The starting design was an 86-residue minibinder that lay with its first helix along a strand and a helix of its target, small ubiquitin-related modifier (SUMO) from Lophotrochozoa. All structures and binding outcomes described here came from computation, and none was measured in an experiment.

Target sequence: MTDKETKDVKPNTDHVNLRVSNQDGSSVTFKIKKHASLKKLMNAYCAREGIDMNAVKFRFDGVPLNPEDTAADLNMEDDDTIDVFQNQTGGGLVEAC

Starting binder sequence: SLYSLASEYESASMISALSEVPNADMLIKVLDDPDMGFSEYNLSIILLNFLRRNPQQIRELEARARAAKNPKVRRAFLEALREIRQ

Computed backbone of the complex, before any changes:
């Protein structure tokens, strides 16, 4: 029995392609292991941009990412986008609680 | 292609991104980080690309590579330097 591509067969590879985009329109694509921490991606991106990792926040679908998160933890799929925002470090309070 | 098949926690896109790091100090800090898990071969490619883009930083890159805690970084630097000089 030969099935078409309509089966629920996502590439069950160890890797995922993720785009990292900032608000200036710059983007970089990384291929990483789904179960590897996103720390590698974050470090590589920040080094490329010449910025301190502590100066930015990474978000997926508006949710903050932690360095220990993995693409698998957050159910990321190929060609998903991680957004990078400048971190506000003064005081740490959100104005609208 | 190399972009699709560079799978050992070093993708072609990651190598390309790290080849664009703007200065030697930041580059060595990332490459020396054991959590990044770079192979000696991929380290040499990244360092070679940096040297080709930033020949004016060769002395600083050498000093930083010599000070790196991971000896693979120093060996990869020497290989990249050999490639430049051939």
């Amino acid at each position: 029995m030969t099935d078409k591509e309509t089966k629920d067969v996502k590439p069950n590879t160890d890797h995922v392609n993720l785009r990292v985009s900032n608000q200036d329109g710059s983007s970089v694509t990384f291929k990483i292991k789904k179960h590897a921490s996103l720390k590698k991606l974050m470090n590589a991106y920040c080094a490329r941009e010449g910025i301190d990792m502590n100066a930015v926040k990474f978000r997926f679908d508006g949710v903050p990412l932690n360095p220990e998160d993995t693409a698998a933890d957050l159910n990321m799929e190929d060609d998903d986008t991680i957004d990078v925002f400048q971190n506000q470090t003064g005081g740490g309070l959100v104005e609208a609680c | 292609s190399l972009y699709s098949l560079a799978s050992e926690y070093e993708s072609a896109s990651m190598i390309s991104a790290l080849s664009e790091v703007p200065n030697a100090d930041m580059l060595i800090k990332v490459l020396d980080d054991p959590d990044m898990g770079f192979s000696e071969y991929n380290l040499s490619i990244i360092l070679l690309n940096f040297l080709r883009r930033n020949p004016q930083q060769i002395r600083e890159l050498e000093a930083r590579a010599r000070a790196a805690k991971n000896p693979k970084v120093r060996r990869a630097f020497l290989e990249a330097l050999r490639e430049i000089r051939q």

On the binder's first helix, S11 and S13 hydrogen-bonded to the backbone of the target strand, while M14, A17 and L18 covered target F30, A44 and R48. Binder E20 formed a salt bridge with that arginine. Further along, binder V21, P22, M26 and V30 gathered around target A47, G50 and I51, and a binder loop placed D35 by target K39 and M36 against target K40 and N43. This design was the first baseline, the best so far against which a new design was judged.

The first substitution, D to S at position 33, left predicted binding about the same. Both side chains only grazed target N43 from this binder loop. The binder shifted and its S11 lost contact with target K31, with no net benefit, so the baseline stayed.

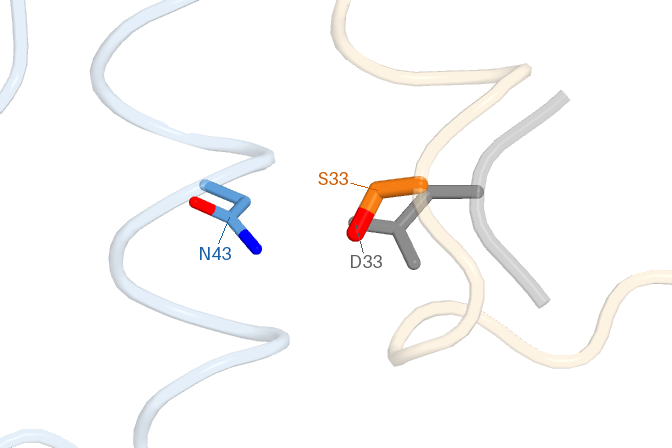
D to S at position 33 beside target N43, with the old side chain in gray, the new one in orange and target residues in blue. Dashes in these pictures mark polar contacts in a single prediction; the text goes by what most predictions agree on, which may be fewer bonds.

With F to L at position 38, predicted binding was stronger. Neither residue kept a lasting contact with the target, so the effect was presumably indirect, perhaps through the way this loop settled. Binder Y9 came to rest on target K31 as S11 left it, and binder D33 gained a hydrogen bond to target N43. This design became the baseline.

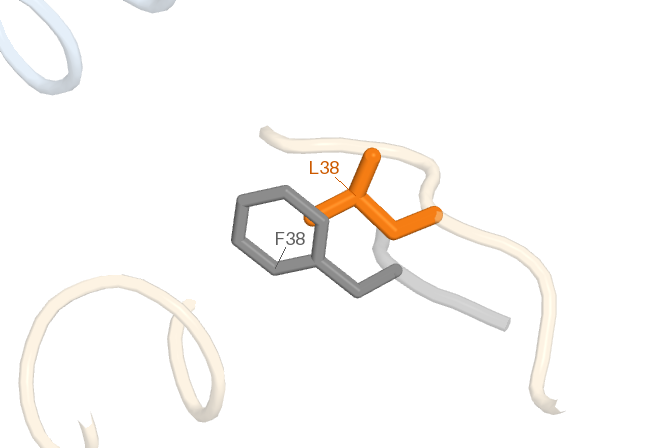
F to L at position 38, with no target residue near enough to draw.

V to A at position 21 made predicted binding much stronger. The valine, just past the first helix, had pressed against target A47 and R48, whereas alanine only brushed them. Binder P22 now reached target E49, although binder D33 lost its hydrogen bond. The branched valine may have held the surfaces apart, with a methyl group allowing a better fit. A21 joined L38 in the baseline.

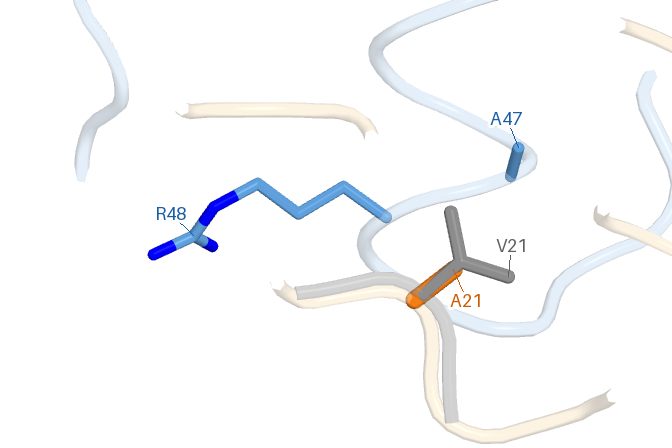
V to A at position 21, next to target A47 and R48.

The next design combined E to N at position 20, P to V at position 22 and D to H at position 35, and predicted binding was much weaker. No reliable bound arrangement emerged. The substitutions removed the acids that had paired with target R48 and K39, along with the proline lying against target E49 and G50. Any of these losses could have mattered, and the design was dropped.

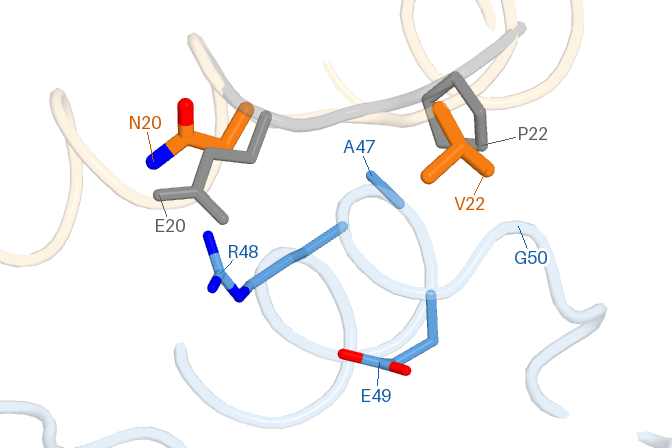
P to V at position 22 and E to N at position 20, with target A47, R48, E49 and G50.

Predicted binding was weaker after E to D at position 20 alone. Like glutamate, aspartate lay against target R48 and formed a salt bridge with it, so the contacts did not explain the decline. Aspartate is a carbon shorter and less favorable in helices, either of which might have counted. The baseline kept E20.

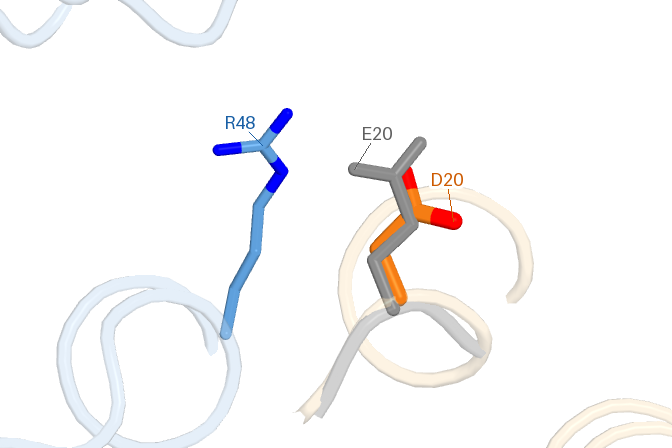
E to D at position 20, beside target R48.

Y to W at position 9, S to W at position 13 and M to D at position 36 together gave much weaker predicted binding. The binder could no longer be placed with confidence. In the baseline, Y9 had leaned on target K31, S13 had hydrogen-bonded to that residue's backbone, and M36 had covered target K40. Bulky rings by the strand or a charge replacing methionine could have spoiled the fit, but their effects could not be separated.

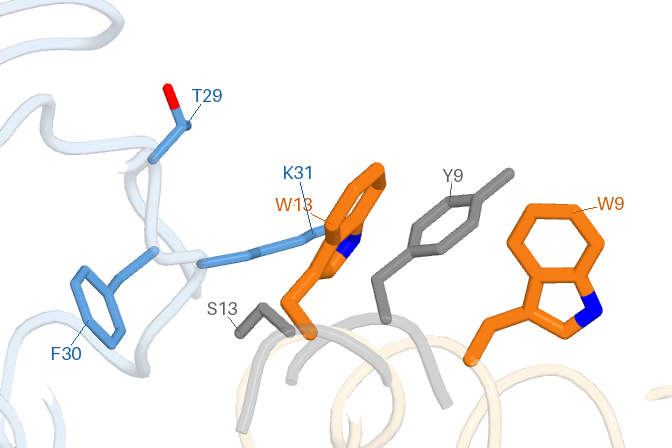
S to W at position 13 and Y to W at position 9, with target T29, F30 and K31.

A to M at position 6 produced no real change in predicted binding. Alanine, early in the first helix, had skimmed target H15 and K31, and the longer methionine settled against H15. Extra contact at this edge apparently added little, and it was not kept.

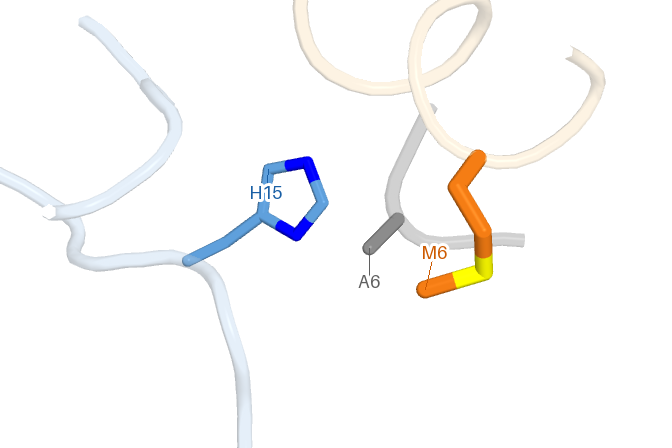
A to M at position 6 near target H15, with the old binder overlaid on the new pose.

Predicted binding became much weaker with M to V at position 14, A to M at position 21 and D to Y at position 35. The complex was too uncertain for its contacts to be read. The design shortened a side chain that had spanned target F30 and K40, restored bulk near target A47, and removed an acid facing target K39. Each was a plausible cause, and none was carried forward.

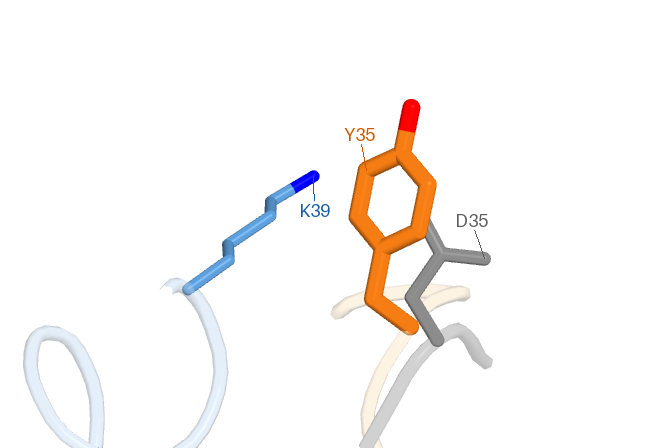
D to Y at position 35 near target K39, with the variant superimposed on the earlier design's pose.

A design with S to D at position 7, N to R at position 23 and N to D at position 42 had stronger predicted binding. Serine had made no regular contact, while D7 came lightly against target H15 and K33. Position 23 still only grazed target G50, position 42 stayed off the interface, and binder M26 extended its contact to target D52. An acid near a lysine may have helped, but no substitution could be credited individually. All three entered the baseline.

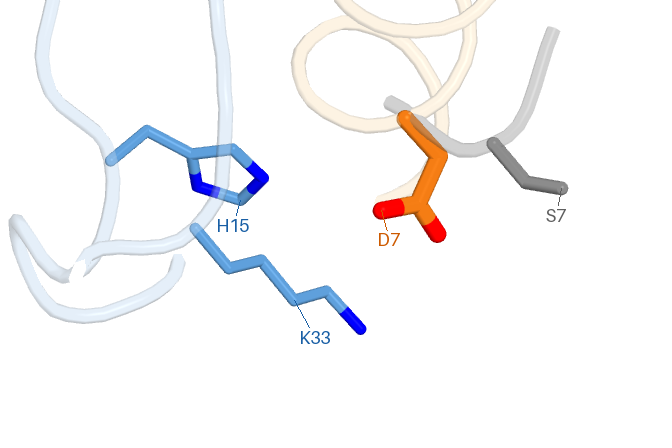
S to D at position 7, with target H15 and K33.

D to H at position 7, Y to R at position 9 and E to I at position 10 left predicted binding weaker. None of the new residues held on to the target. Gone were binder D7's light touch, Y9's contact with target K31, and E10's contacts with target H15 and I32 and its salt bridge to target K40. Binder S11 regained a hydrogen bond and M14 reached target I32 and L41, apparently without compensating. Trading acids for neutral residues and adding an arginine probably suited this lysine-rich surface poorly.

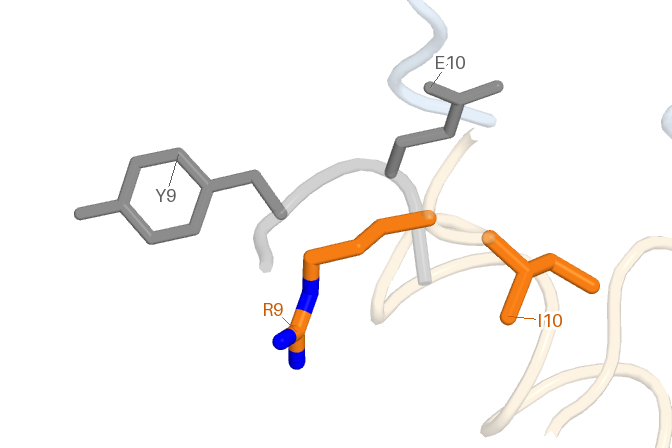
E to I at position 10 and Y to R at position 9, with the old binder overlaid on the new pose and no target residue close enough to show.

Predicted binding held steady with N to D at position 70. This binder loop position lay away from the target with either residue. Binder D33 picked up a hydrogen bond to target N43, but the baseline was unchanged.

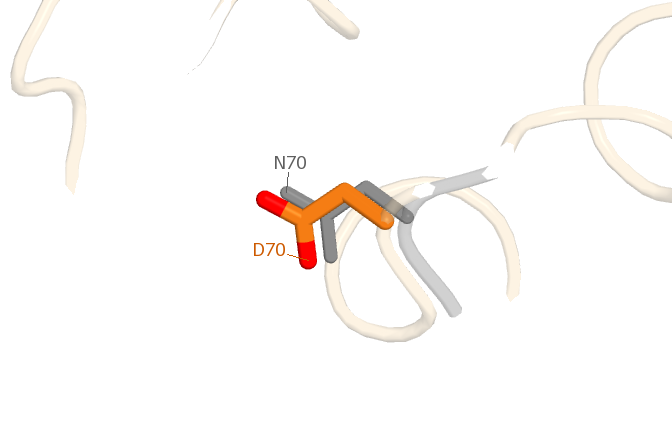
N to D at position 70, with no target residue within drawing range.

A to R at position 63 also left predicted binding essentially level. Neither side chain engaged the target from the binder's fourth helix. Binder M26 lost touch with target D52 at no evident cost, and the arginine was not adopted.

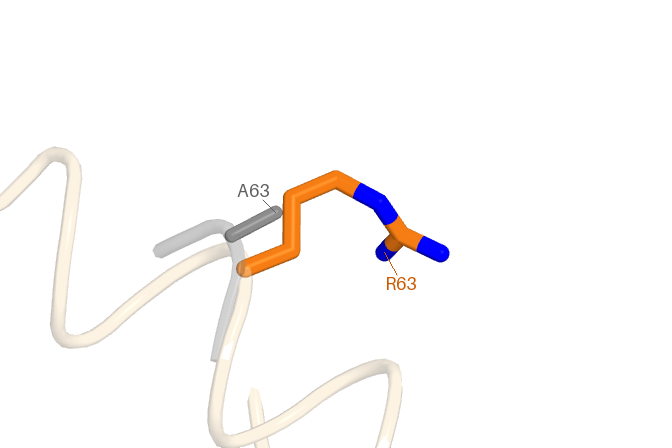
A to R at position 63, with no target residue nearby to draw.

After D to E at position 35, predicted binding was unchanged. Both acids formed a salt bridge with target K39. A loop facing a flexible lysine could presumably accommodate either length, unlike position 20, where the acids had not been interchangeable. D35 remained.

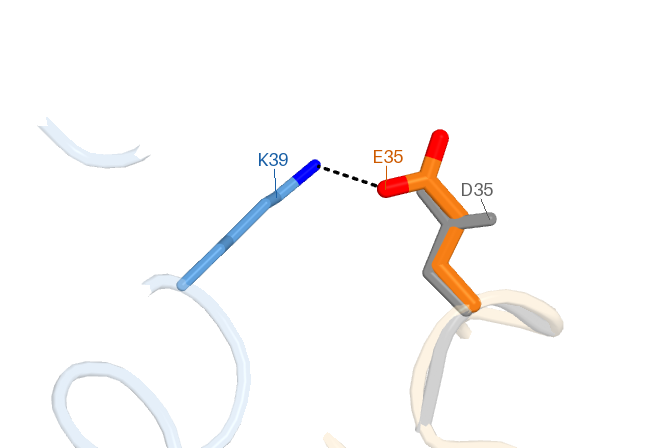
D to E at position 35, facing target K39.

L to F at position 18 resulted in much weaker predicted binding. Leucine had rested on target A44, and the ring spread across target N43, A44 and A47. Binder M14 and A17 gained contacts too, but binder V30 lost its hold on target A47. The ring probably intruded on space that the valine had used, so touching more residues did not mean fitting better.

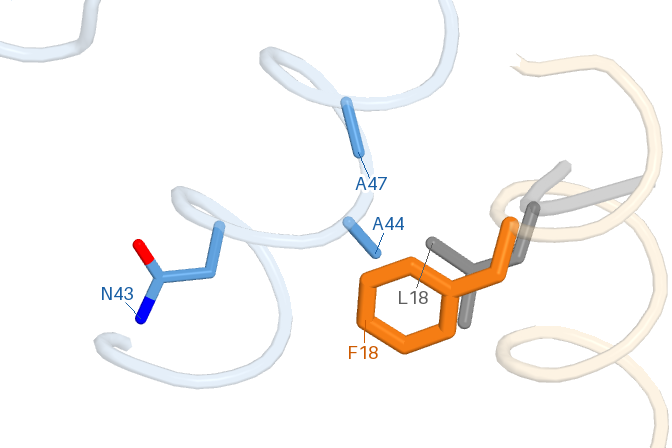
L to F at position 18, against target N43, A44 and A47.

For P to K at position 22, predicted binding was much weaker. Proline had fitted against target E49 and G50, whereas the lysine design had no dependable placement, despite offering a positive charge near a glutamate. Proline's ring may have both shaped the binder loop and supplied a compact contact surface. The earlier design containing valine here was consistent with that reading.

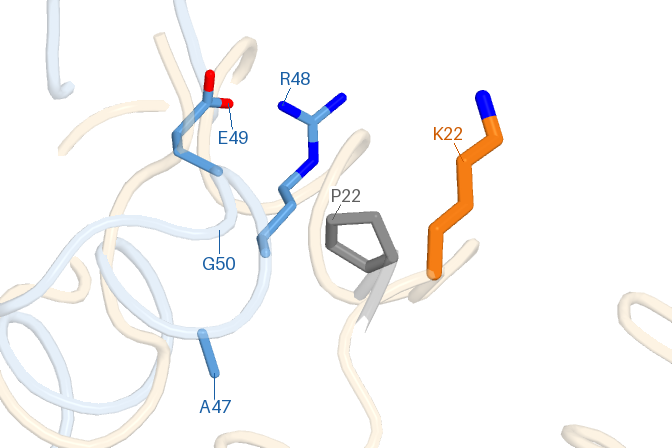
P to K at position 22 with target A47, R48, E49 and G50, the variant superimposed on the earlier design's pose.

V to L at position 30 led to much weaker predicted binding. From the second helix, valine had met target N43 and A47, and leucine additionally reached target A44. Binder M14 also gained contact with that alanine, but binder D33 and D35, both paired with target K39 in the baseline, lost their salt bridges, and M26 left target D52. The larger side chain seemed to disturb its neighbors' fit.

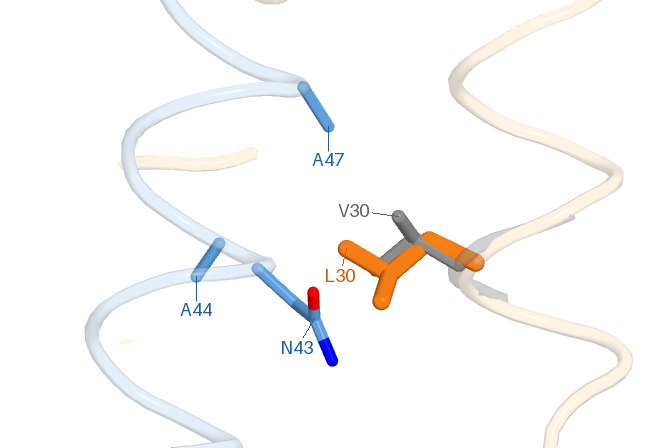
V to L at position 30, with target N43, A44 and A47.

Combining A to V at position 17, A to L at position 21 and D to N at position 33 made predicted binding much weaker. V17 touched target R48 as well as F30, L21 pressed on target A47, and N33 had a hydrogen bond to target N43 in place of the salt bridge to K39. The binder moved, gaining some contacts while its Y9, E10 and S13 lost packing against the target strand. Crowding at the former alanines was a plausible cause, though the lost charge could have contributed.

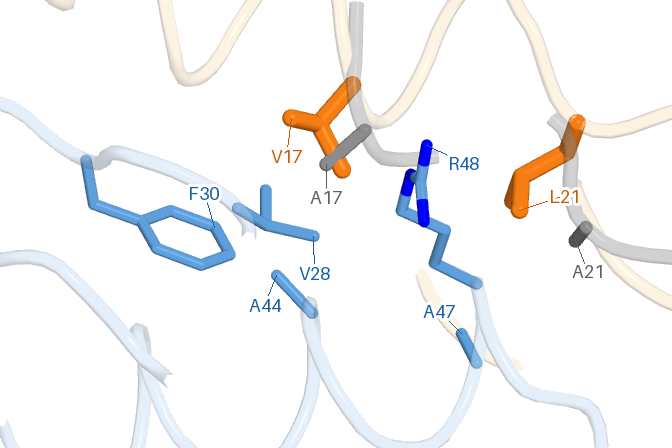
A to V at position 17 and A to L at position 21, with target V28, F30, A44, A47 and R48.

Predicted binding was much weaker with V to F at position 30. Like leucine, the ring added target A44 to valine's contacts, and binder D33 and D35 again parted from target K39. Binder E10 also lost target I32. New backbone hydrogen bonds, from binder A17 to target R48 and binder D35 to target K40, did not make up for this. Both enlargements suggested that there was little room beyond a valine.

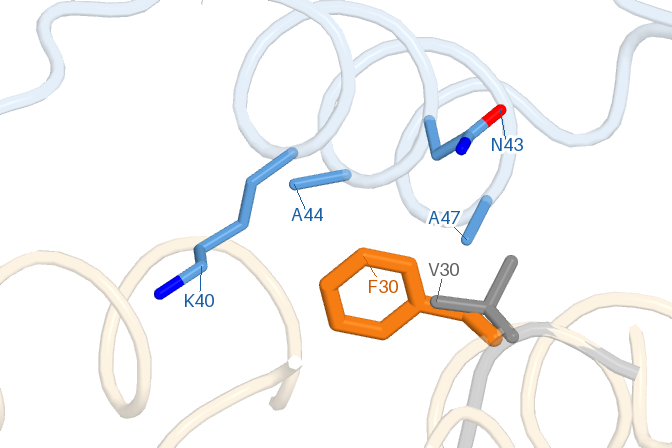
V to F at position 30, with target K40, N43, A44 and A47.

S to P at position 13 gave much weaker predicted binding. Proline still lay against target F30 but lacked serine's hydrogen bond to the backbone of target K31. Elsewhere, binder M14 gained target A44 and M26 lost target D52. Proline has no hydroxyl and tends to bend helices, so both the missing bond and a distorted first helix may have been responsible.

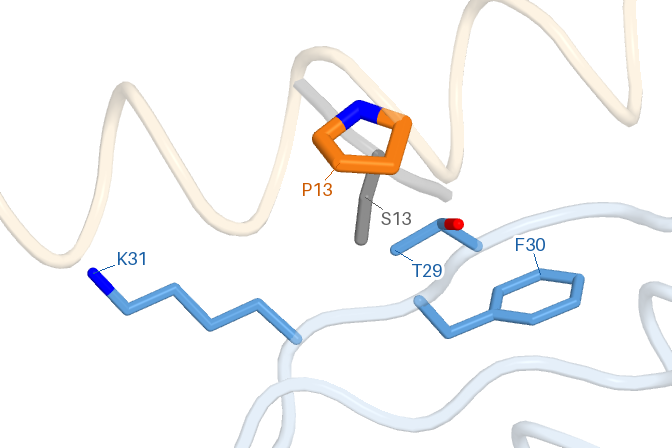
S to P at position 13, beside target T29, F30 and K31.

The best design overall carried F to L at position 38, V to A at position 21, S to D at position 7, N to R at position 23 and N to D at position 42. Its interface was modelled with confidence, and its predicted binding was much stronger than the starting design's.

Final binder sequence: SLYSLADEYESASMISALSEAPRADMLIKVLDDPDMGLSEYDLSIILLNFLRRNPQQIRELEARARAAKNPKVRRAFLEALREIRQ

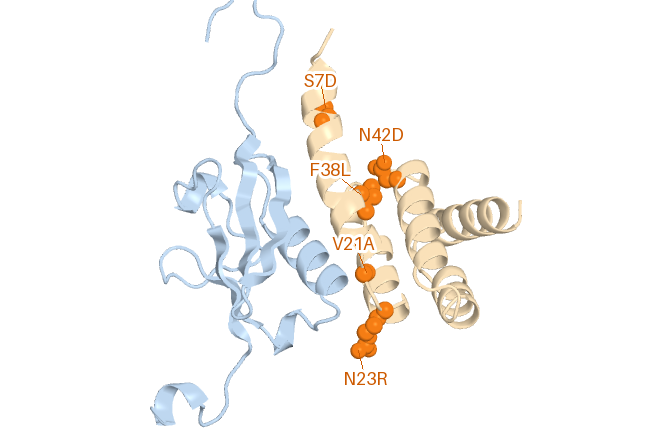
The whole final complex, with the target in pale blue, the binder in pale orange and side chains that differ from the start as orange spheres.

For this target, the predictions favored a close fit of modestly sized side chains over target F30 and the helix bearing A44 and A47. Binder M14, A17, L18, M26 and V30 supplied that nonpolar surface, with a small alanine at position 21 and a proline at position 22 where the target helix ended. Along the target strand, the preferred binder had serine at position 13 to bond with the backbone of K31, and Y9 against that lysine's side chain. Acids faced the surrounding positive charges: binder E10 at target K40, E20 at target R48, and D33 and D35 at target K39. Position 20 favored glutamate over aspartate, while position 35 accepted either. The support for Y9, E10, M14 and A17 came only from their contacts and from combined substitutions, and M26 was never varied.

The predictions argued against larger side chains at binder positions 18 and 30, a return to valine at 21, lysine at 22 and proline at 13. They also favored leucine over phenylalanine at position 38, away from direct contact, a reminder that a better fit could come from outside the interface or from removing bulk.